The target was ParE, the toxin of the bacterial type II toxin-antitoxin system parDE. Its binding site ran across helices and an adjoining strand, mixing hydrophobic side chains with charged ones.

Target sequence: MHYKILLTKSFEKDFDNALSYITTKLLNRIAARNLLQKTRETINILSDSPSAFPVYHGSSNIKFEYHYILVGNYIIFYRIAEEEKTVYIACFLYSGQNIEKII

Starting binder, an 86-residue miniprotein: MEPSTAGRLAAILYYIIEDYKSKKVKKIAKKFFKKLKKQIDEGNTSSIFYIIFDVFSDDDLFKAMLKMSPEELEKYIKKYKKKLKQ

Folding the sequences together gives this model.
């Protein structure tokens, strides 16, 4: 089954901030390429296998069951809208953040 | 508003178009610059991220990007950021 992937505005903001930090503050274009490649590979996996990654059990969000993926020092959170056959990529957080306060 | 990374990428592509030695790579950069600018102008933020994925995946463009000195990169980023201000 093929799922549609939707990049949420929250994810886009988070990801842009991460890429901007790497490219402007660290001047590390190789790290930026690696992050982009891993993120694209993750998206490709989710379109065919949305349940491939574990459920995050620390969520305070009672409305949605979030899954998570570790990408370097970042965590991608996503949810599956089964009735829509759509995966919502919810956010892109630095692993040093207080994740429970955000999710 | 467009992602800040998109404006930076547009500036990098513009540098390659103007200053890089390879006609082949300049052509590739022109193609992506047109696509990127169109999506920025139309406000299609998800499409912009897929273009960013494609540009960083292109070996020729990435090699050209790596050859930019930090000073050249900063110069063109600043130049392009001024054009994007409202």
């Amino acid at each position: 089954m093929h799922y549609k992937i939707l990049l949420t505005k929250s994810f886009e903001k988070d990801f842009d901030n991460a890429l901007s930090y790497i490219t402007t503050k660290l001047l590390n274009r190789i790290a930026a390429r690696n992050l982009l490649q891993k993120t694209r590979e993750t998206i490709n996996i989710l379109s065919d296998s949305p349940s491939a990654f574990p459920v995050y059990h620390g969520s305070s969000n009672i409305k949605f069951e979030y899954h998570y993926i570790l990408v370097g020092n970042y965590i991608i959170f996503y949810r599956i809208a089964e009735e829509e056959k759509t995966v919502y990529i919810a956010c892109f957080l630095y692993s040093g953040q207080n994740i429970e306060k955000i999710i | 508003m467009e992602p800040s990374t998109a404006g930076r990428l547009a500036a990098i592509l513009y540098y390659i178009i103007e200053d890089y030695k390879s006609k082949k790579v300049k052509k590739i950069a022109k193609k992506f610059f047109k696509k990127l600018k169109k999506q920025i102008d139309e406000g299609n933020t998800s499409s912009i991220f897929y273009i960013i994925f494609d540009v960083f995946s292109d070996d020729d463009l990435f090699k050209a990007m790596l050859k930019m000195s930090p000073e050249e990169l900063e110069k063109y980023i600043k130049k392009y950021k001024k054009k994007l201000k409202q």

The binder's helix 3 lay across the target's F15, L36 and I43, helix 1 began at the target's D16, and helix 4 met its R29 and R33. Each candidate was made from the best design so far, called the parent, and compared with it. All structures and outcomes were computed, and none was tested experimentally.

## Candidate 1

In silico, the affinity of F53Y+D58Y fell far below the parent's. F53 had packed against the target's F15, L36, T39, R40 and I43, whereas the loop residue D58 only grazed its R33. No reliable pose emerged. A hydroxyl may have been costly in that largely hydrophobic patch, though neither change was tested alone.

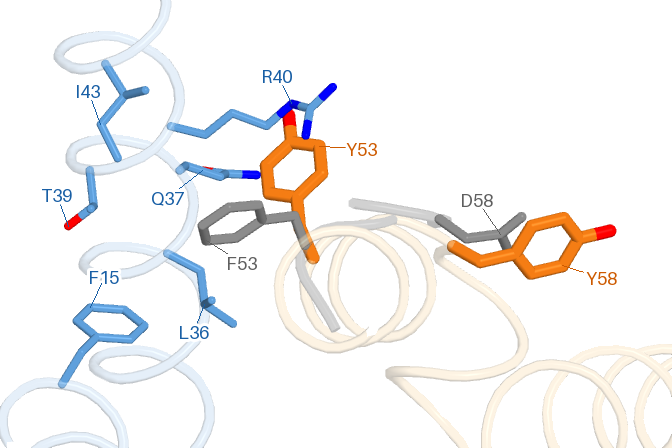
F53Y+D58Y near the target's F15, L36, R40 and I43, with old side chains gray, new ones orange and target residues blue. The close-ups each come from a single predicted structure, whose polar contacts are dashed; some don't hold up in repeat predictions, and the text doesn't count them.

## Candidate 2

T5R+L73I was expected to lower affinity sharply. T5, in helix 1, had hydrogen-bonded to the target's D16 and S20 and touched its L19. Arginine merely rested against D16, despite the complementary charge, and the binder's P3 and S4 also lost contacts there. Position 73 remained marginal, so the lost hydrogen bonds seemed the likelier cause.

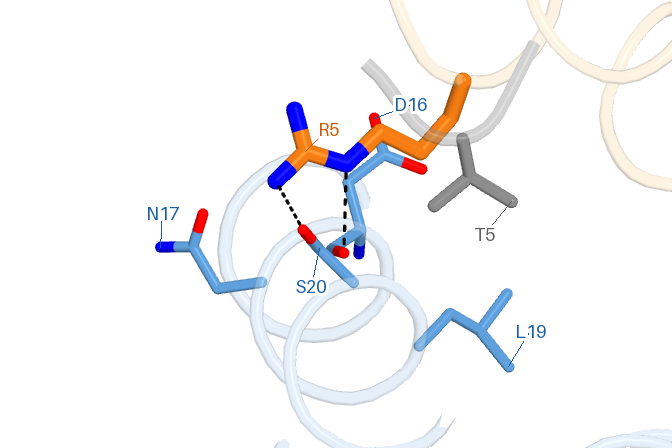
T5R beside the target's D16, L19 and S20.

## Candidate 3

All told, F53K+L66V was predicted to bind much more weakly. Lysine brought a positive charge to a hydrophobic position near the target's R40, and valine shortened a helix 4 side chain that had leaned on the target's R29. Either could have contributed, and the binder's placement was uncertain.

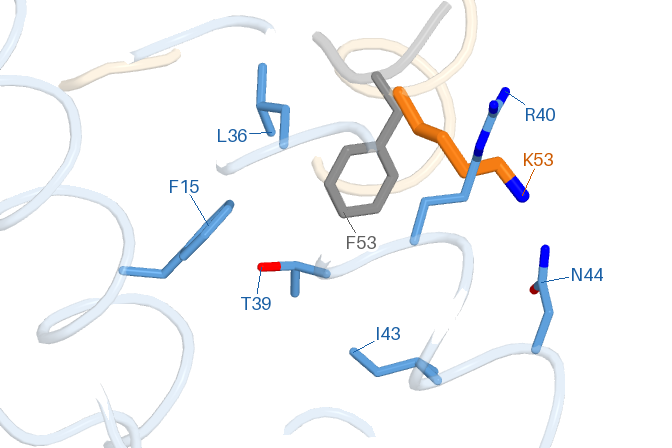
F53K among the target's F15, L36, R40 and I43.

## Candidate 4

The computed affinity of S4L+F56N declined steeply, with no dependable pose. Leucine could not supply the side-chain hydrogen bonds S4 had made to the target's D16 and S20. Asparagine replaced a helix 3 ring that had covered the target's A32, R33 and L36, probably sacrificing nonpolar surface.

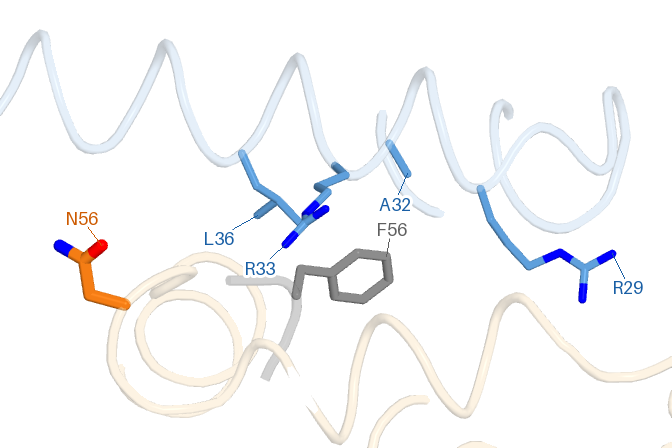
F56N overlaid on the parent's pose, near the target's A32, R33 and L36.

## Candidate 5

F49Y+Y50M was expected to weaken binding greatly. In helix 3, F49 had rested on the target's E12, F15 and D16, and Y50 on its strand residue L7. One ring gained a hydroxyl and the other became a flexible chain, but without a trustworthy pose their effects remained unclear.

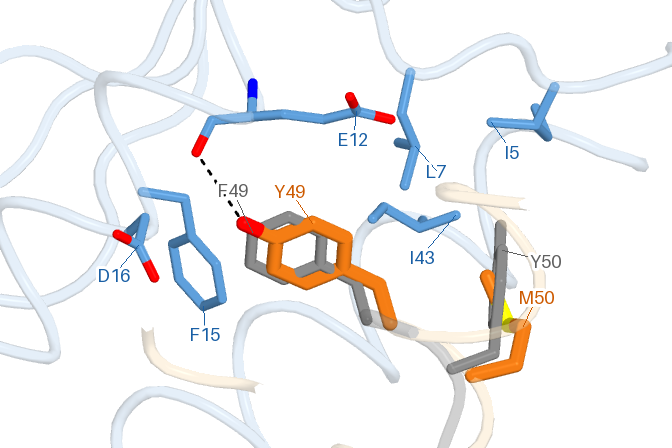
F49Y+Y50M beside the target's L7, E12, F15 and D16.

## Candidate 6

F56L+L73F was modelled as a far weaker binder and could not be placed reliably. Leucine kept position 56 hydrophobic but lacked the flat face that had covered the target's R33 and L36, suggesting that shape mattered. The added bulk at 73, in helix 5, could also have disturbed the binder.

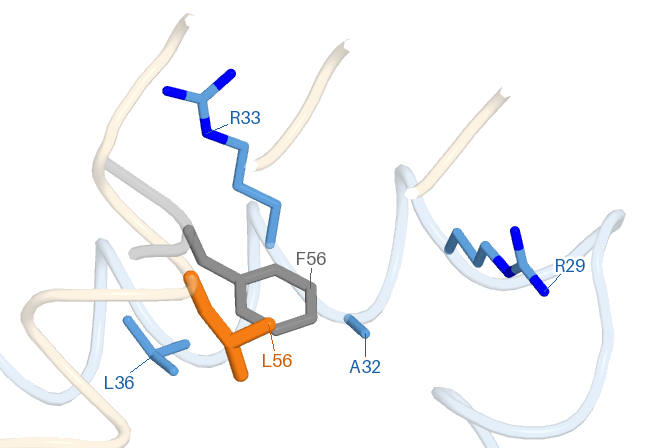
F56L near the target's A32, R33 and L36.

## Candidate 7

In silico, the affinity of S4N+S46N improved over the parent's. In helix 3, N46 kept serine's hydrogen bonds to the target's E12 and also reached the target's L7, packing against it and bonding to its backbone. The binder's F49 took over another contact with that leucine from Y50.

N4 kept only its backbone bond to the target's D16, so the longer reach of the amide at 46 was the more plausible source of the gain. Both changes were carried forward.

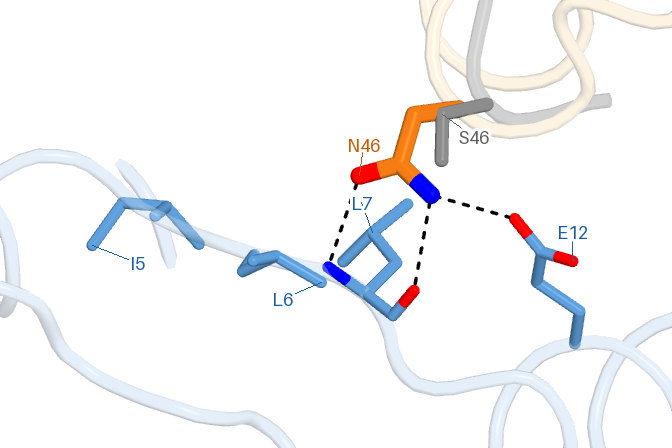
S46N beside the target's L7 and E12.

## Candidate 8

T45G+I52A was expected to reduce affinity severely. Both changes trimmed helix 3: glycine gave up threonine's hydrogen bond to the target's E12, and alanine scarcely reached the target's L36, on which isoleucine had packed. Glycine may also have loosened the helix.

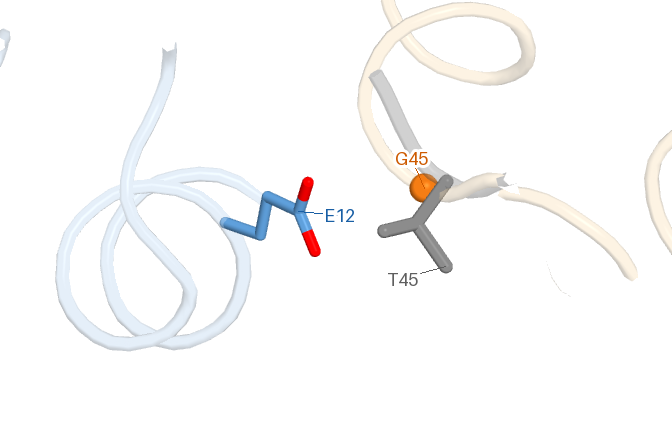
T45G next to the target's E12.

## Candidate 9

Overall, T5Y+F53V was predicted to bind more weakly. Y5 traded a side-chain hydrogen bond to the target's D16 for packing on D16, L19 and T23. V53 retained the target's L36 and R40 but lost F15, T39 and I43, and the binder's N46 let go of E12. New contacts by the binder's F49 apparently did not compensate.

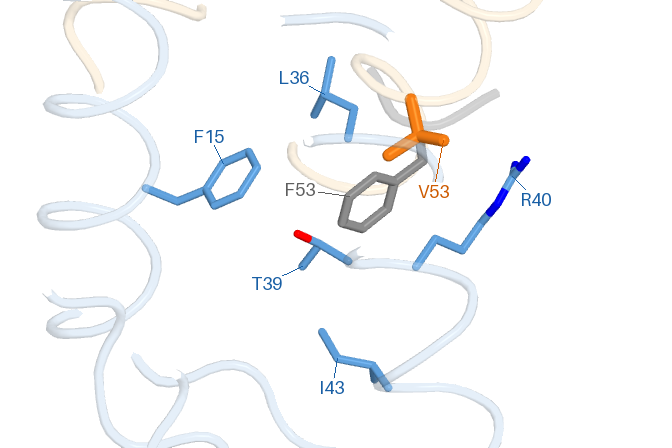
F53V among the target's F15, L36, T39, R40 and I43.

## Candidate 10

The modelled affinity of K37S+F56Y rose above the parent's. Y56 preserved phenylalanine's packing on the target's R33 and L36 and its backbone bond to R33, consistent with a preference for a ring here. Position 37, in helix 2, made no lasting target contact before or after. The contacts did not explain the gain, and both changes were kept.

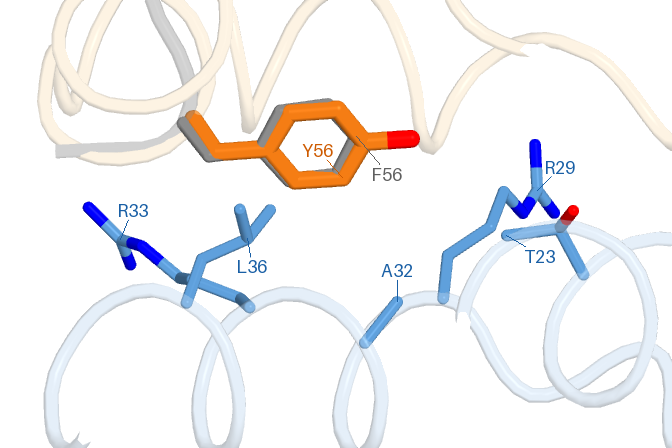
F56Y near the target's R29, R33 and L36.

## Candidate 11

T45W+M68Q was expected to lower affinity. Tryptophan replaced threonine's hydrogen bonds to the target's K9 and E12 with simple packing on E12, and the binder's F53 lost the target's T39 and I43. The loop residue Q68 kept its backbone bond to the target's R29, which pointed to position 45 as the likelier liability.

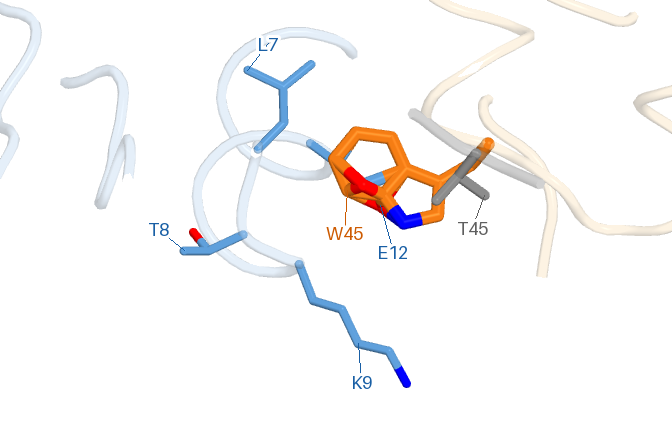
T45W beside the target's K9 and E12.

## Candidate 12

All told, F53M+F62L was predicted to bind far less tightly. M53 lost the target's F15 and I43, and L62, in helix 4, lost the target's I30 while keeping R29 and R33. Although the binder's F49 picked up I43, hydrophobic chains seemed poor substitutes for the two broad rings.

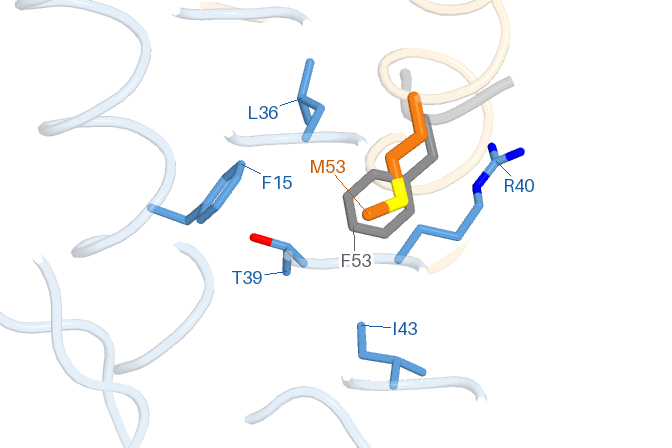
M53 of the F53M change among the target's F15, L36, T39, R40 and I43.

## Candidate 13

The computed affinity of M65K+L66N dropped far below the parent's, and the pose was unresolved. Both helix 4 residues had packed against the target's R29, with M65 adding a backbone hydrogen bond. Lysine may have repelled the arginine, while asparagine offered it less nonpolar surface.

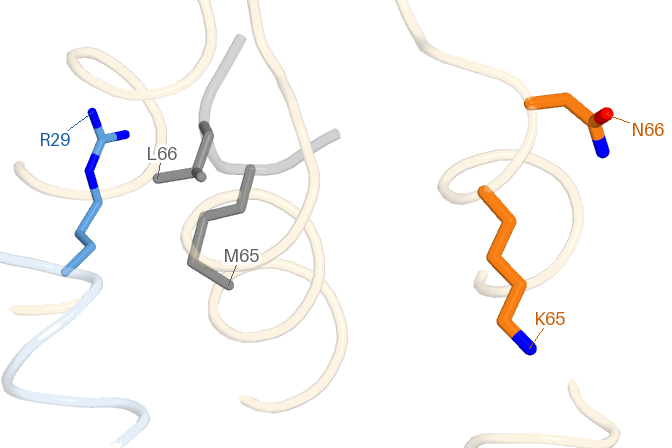
M65K+L66N overlaid on the parent's pose, beside the target's R29.

## Candidate 14

I52M+F62E was expected to cut affinity drastically, and no credible pose was found. I52 had met the target's L36, and F62 had spanned its R29, I30 and R33. Glutamate might seem suited to two arginines, but the ring's packing against their aliphatic stems was probably worth more. The flexible methionine may have added to the loss.

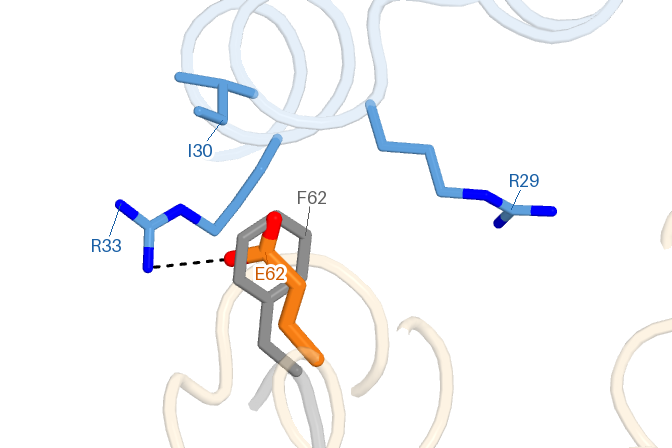
F62E near the target's R29, I30 and R33.

## Candidate 15

F49K+I52F was predicted to bind much less strongly. Lysine replaced a ring lying on the target's L7, E12 and F15, while phenylalanine enlarged the side chain facing its L36. Buried charge or crowding could have been responsible, but the pose was too uncertain to tell.

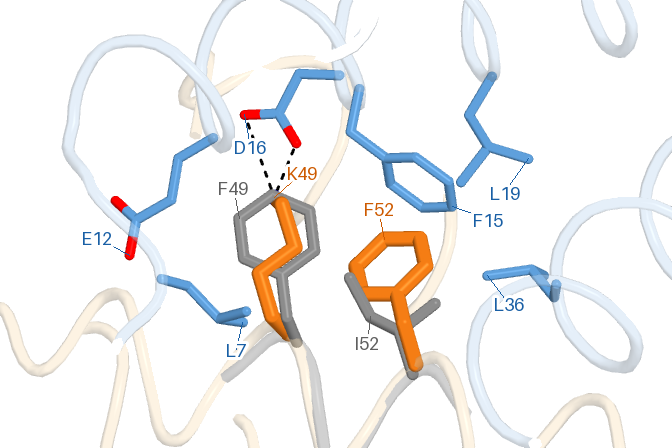
F49K+I52F near the target's L7, E12, F15 and L36.

## Candidate 16

In silico, the affinity of E2I+G7L exceeded the parent's. Neither binder position touched the target consistently before or after, so contacts offered no explanation. Leucine favors helices more than glycine does and may have steadied helix 1, although the loop change at 2 could also have contributed. Both entered the parent.

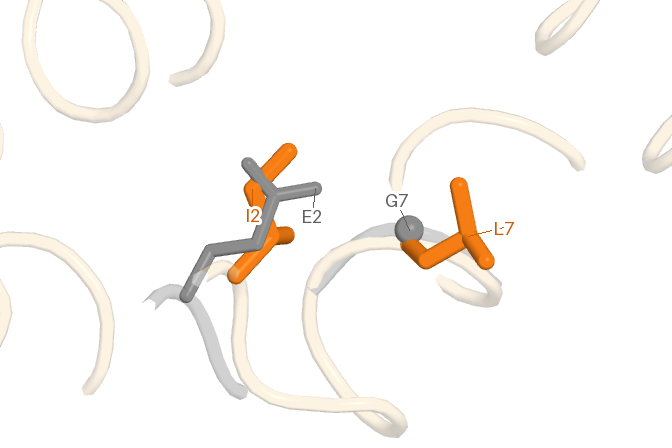
E2I+G7L, with no target residue close enough to be drawn.

## Candidate 17

I52Y+D59E was expected to lower affinity substantially. E59, in helix 4, preserved the salt bridge to the target's R33. Y52 kept the target's L36 and added L19, but the binder's F53 lost the target's T39 and I43. The larger ring may have displaced its neighbor.

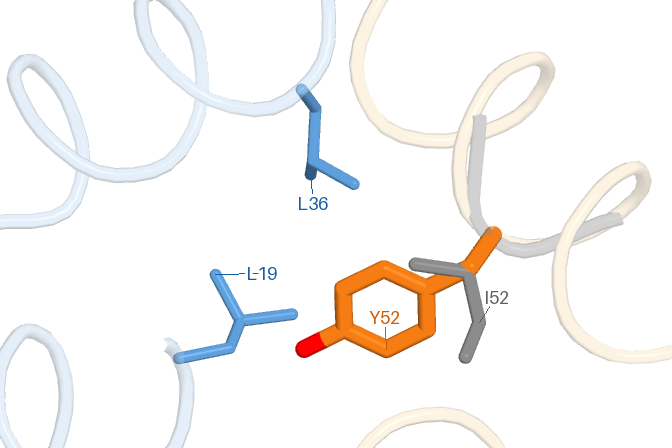
I52Y beside the target's L19 and L36.

## Candidate 18

Overall, N46H+M65L was predicted to bind more weakly. H46 maintained the contacts with the target's L7 but lost the side-chain hydrogen bond to its E12, while L65 reproduced methionine's contacts with the target's R29. The missing bond was a plausible cause, and a salt bridge gained between the binder's D54 and the target's R40 did not offset the loss.

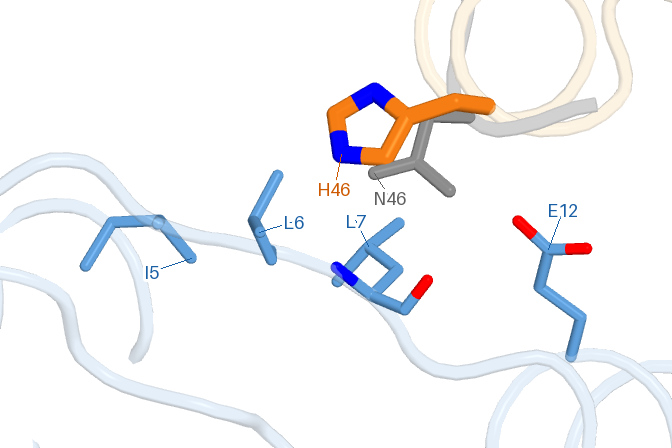
N46H beside the target's L7 and E12.

## What the predictions favored

The best design was candidate 16, carrying E2I+S4N+G7L+K37S+S46N+F56Y. It had a confidently modelled interface and was predicted to bind far better than the starting binder.

Final sequence: MIPNTALRLAAILYYIIEDYKSKKVKKIAKKFFKKLSKQIDEGNTNSIFYIIFDVYSDDDLFKAMLKMSPEELEKYIKKYKKKLKQ

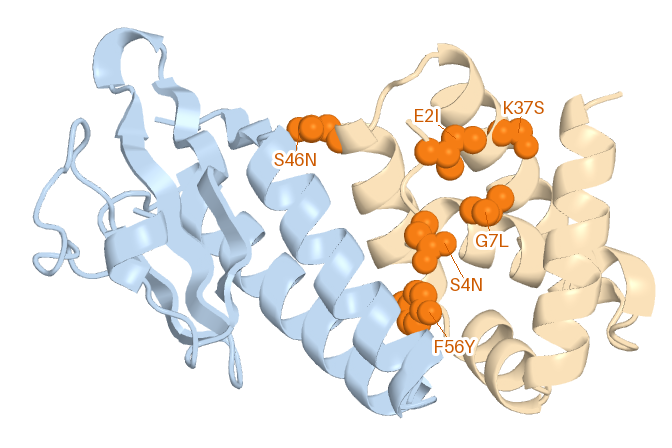
The final complex, with the target pale blue, the binder pale orange and side chains that differ from the start as orange spheres.

Because changes came in pairs, preferences at single positions remained inferences. The predictions favored a hydrophobic center on helix 3: F53 spanning the target's F15, L36, T39, R40 and I43, F49 on its F15, a compact I52 on its L36, and an aromatic ring at 56, with tyrosine in the best design.

Around this center they favored modest polar side chains, with T45 and N46 bonding to the target's E12, N46 also reaching the backbone of the target's L7, and T5 bonding to its D16. On helix 4, they favored F62 and M65 packing against the target's R29, with D59 pairing with R33.

The predictions disfavored candidates that replaced F49, F53 or F62, shrank or enlarged I52, removed the ring at 56, or put bulky residues at 5 or 45. Introducing a charge in place of packing or hydrogen bonds also fared poorly, even beside an opposite charge on the target.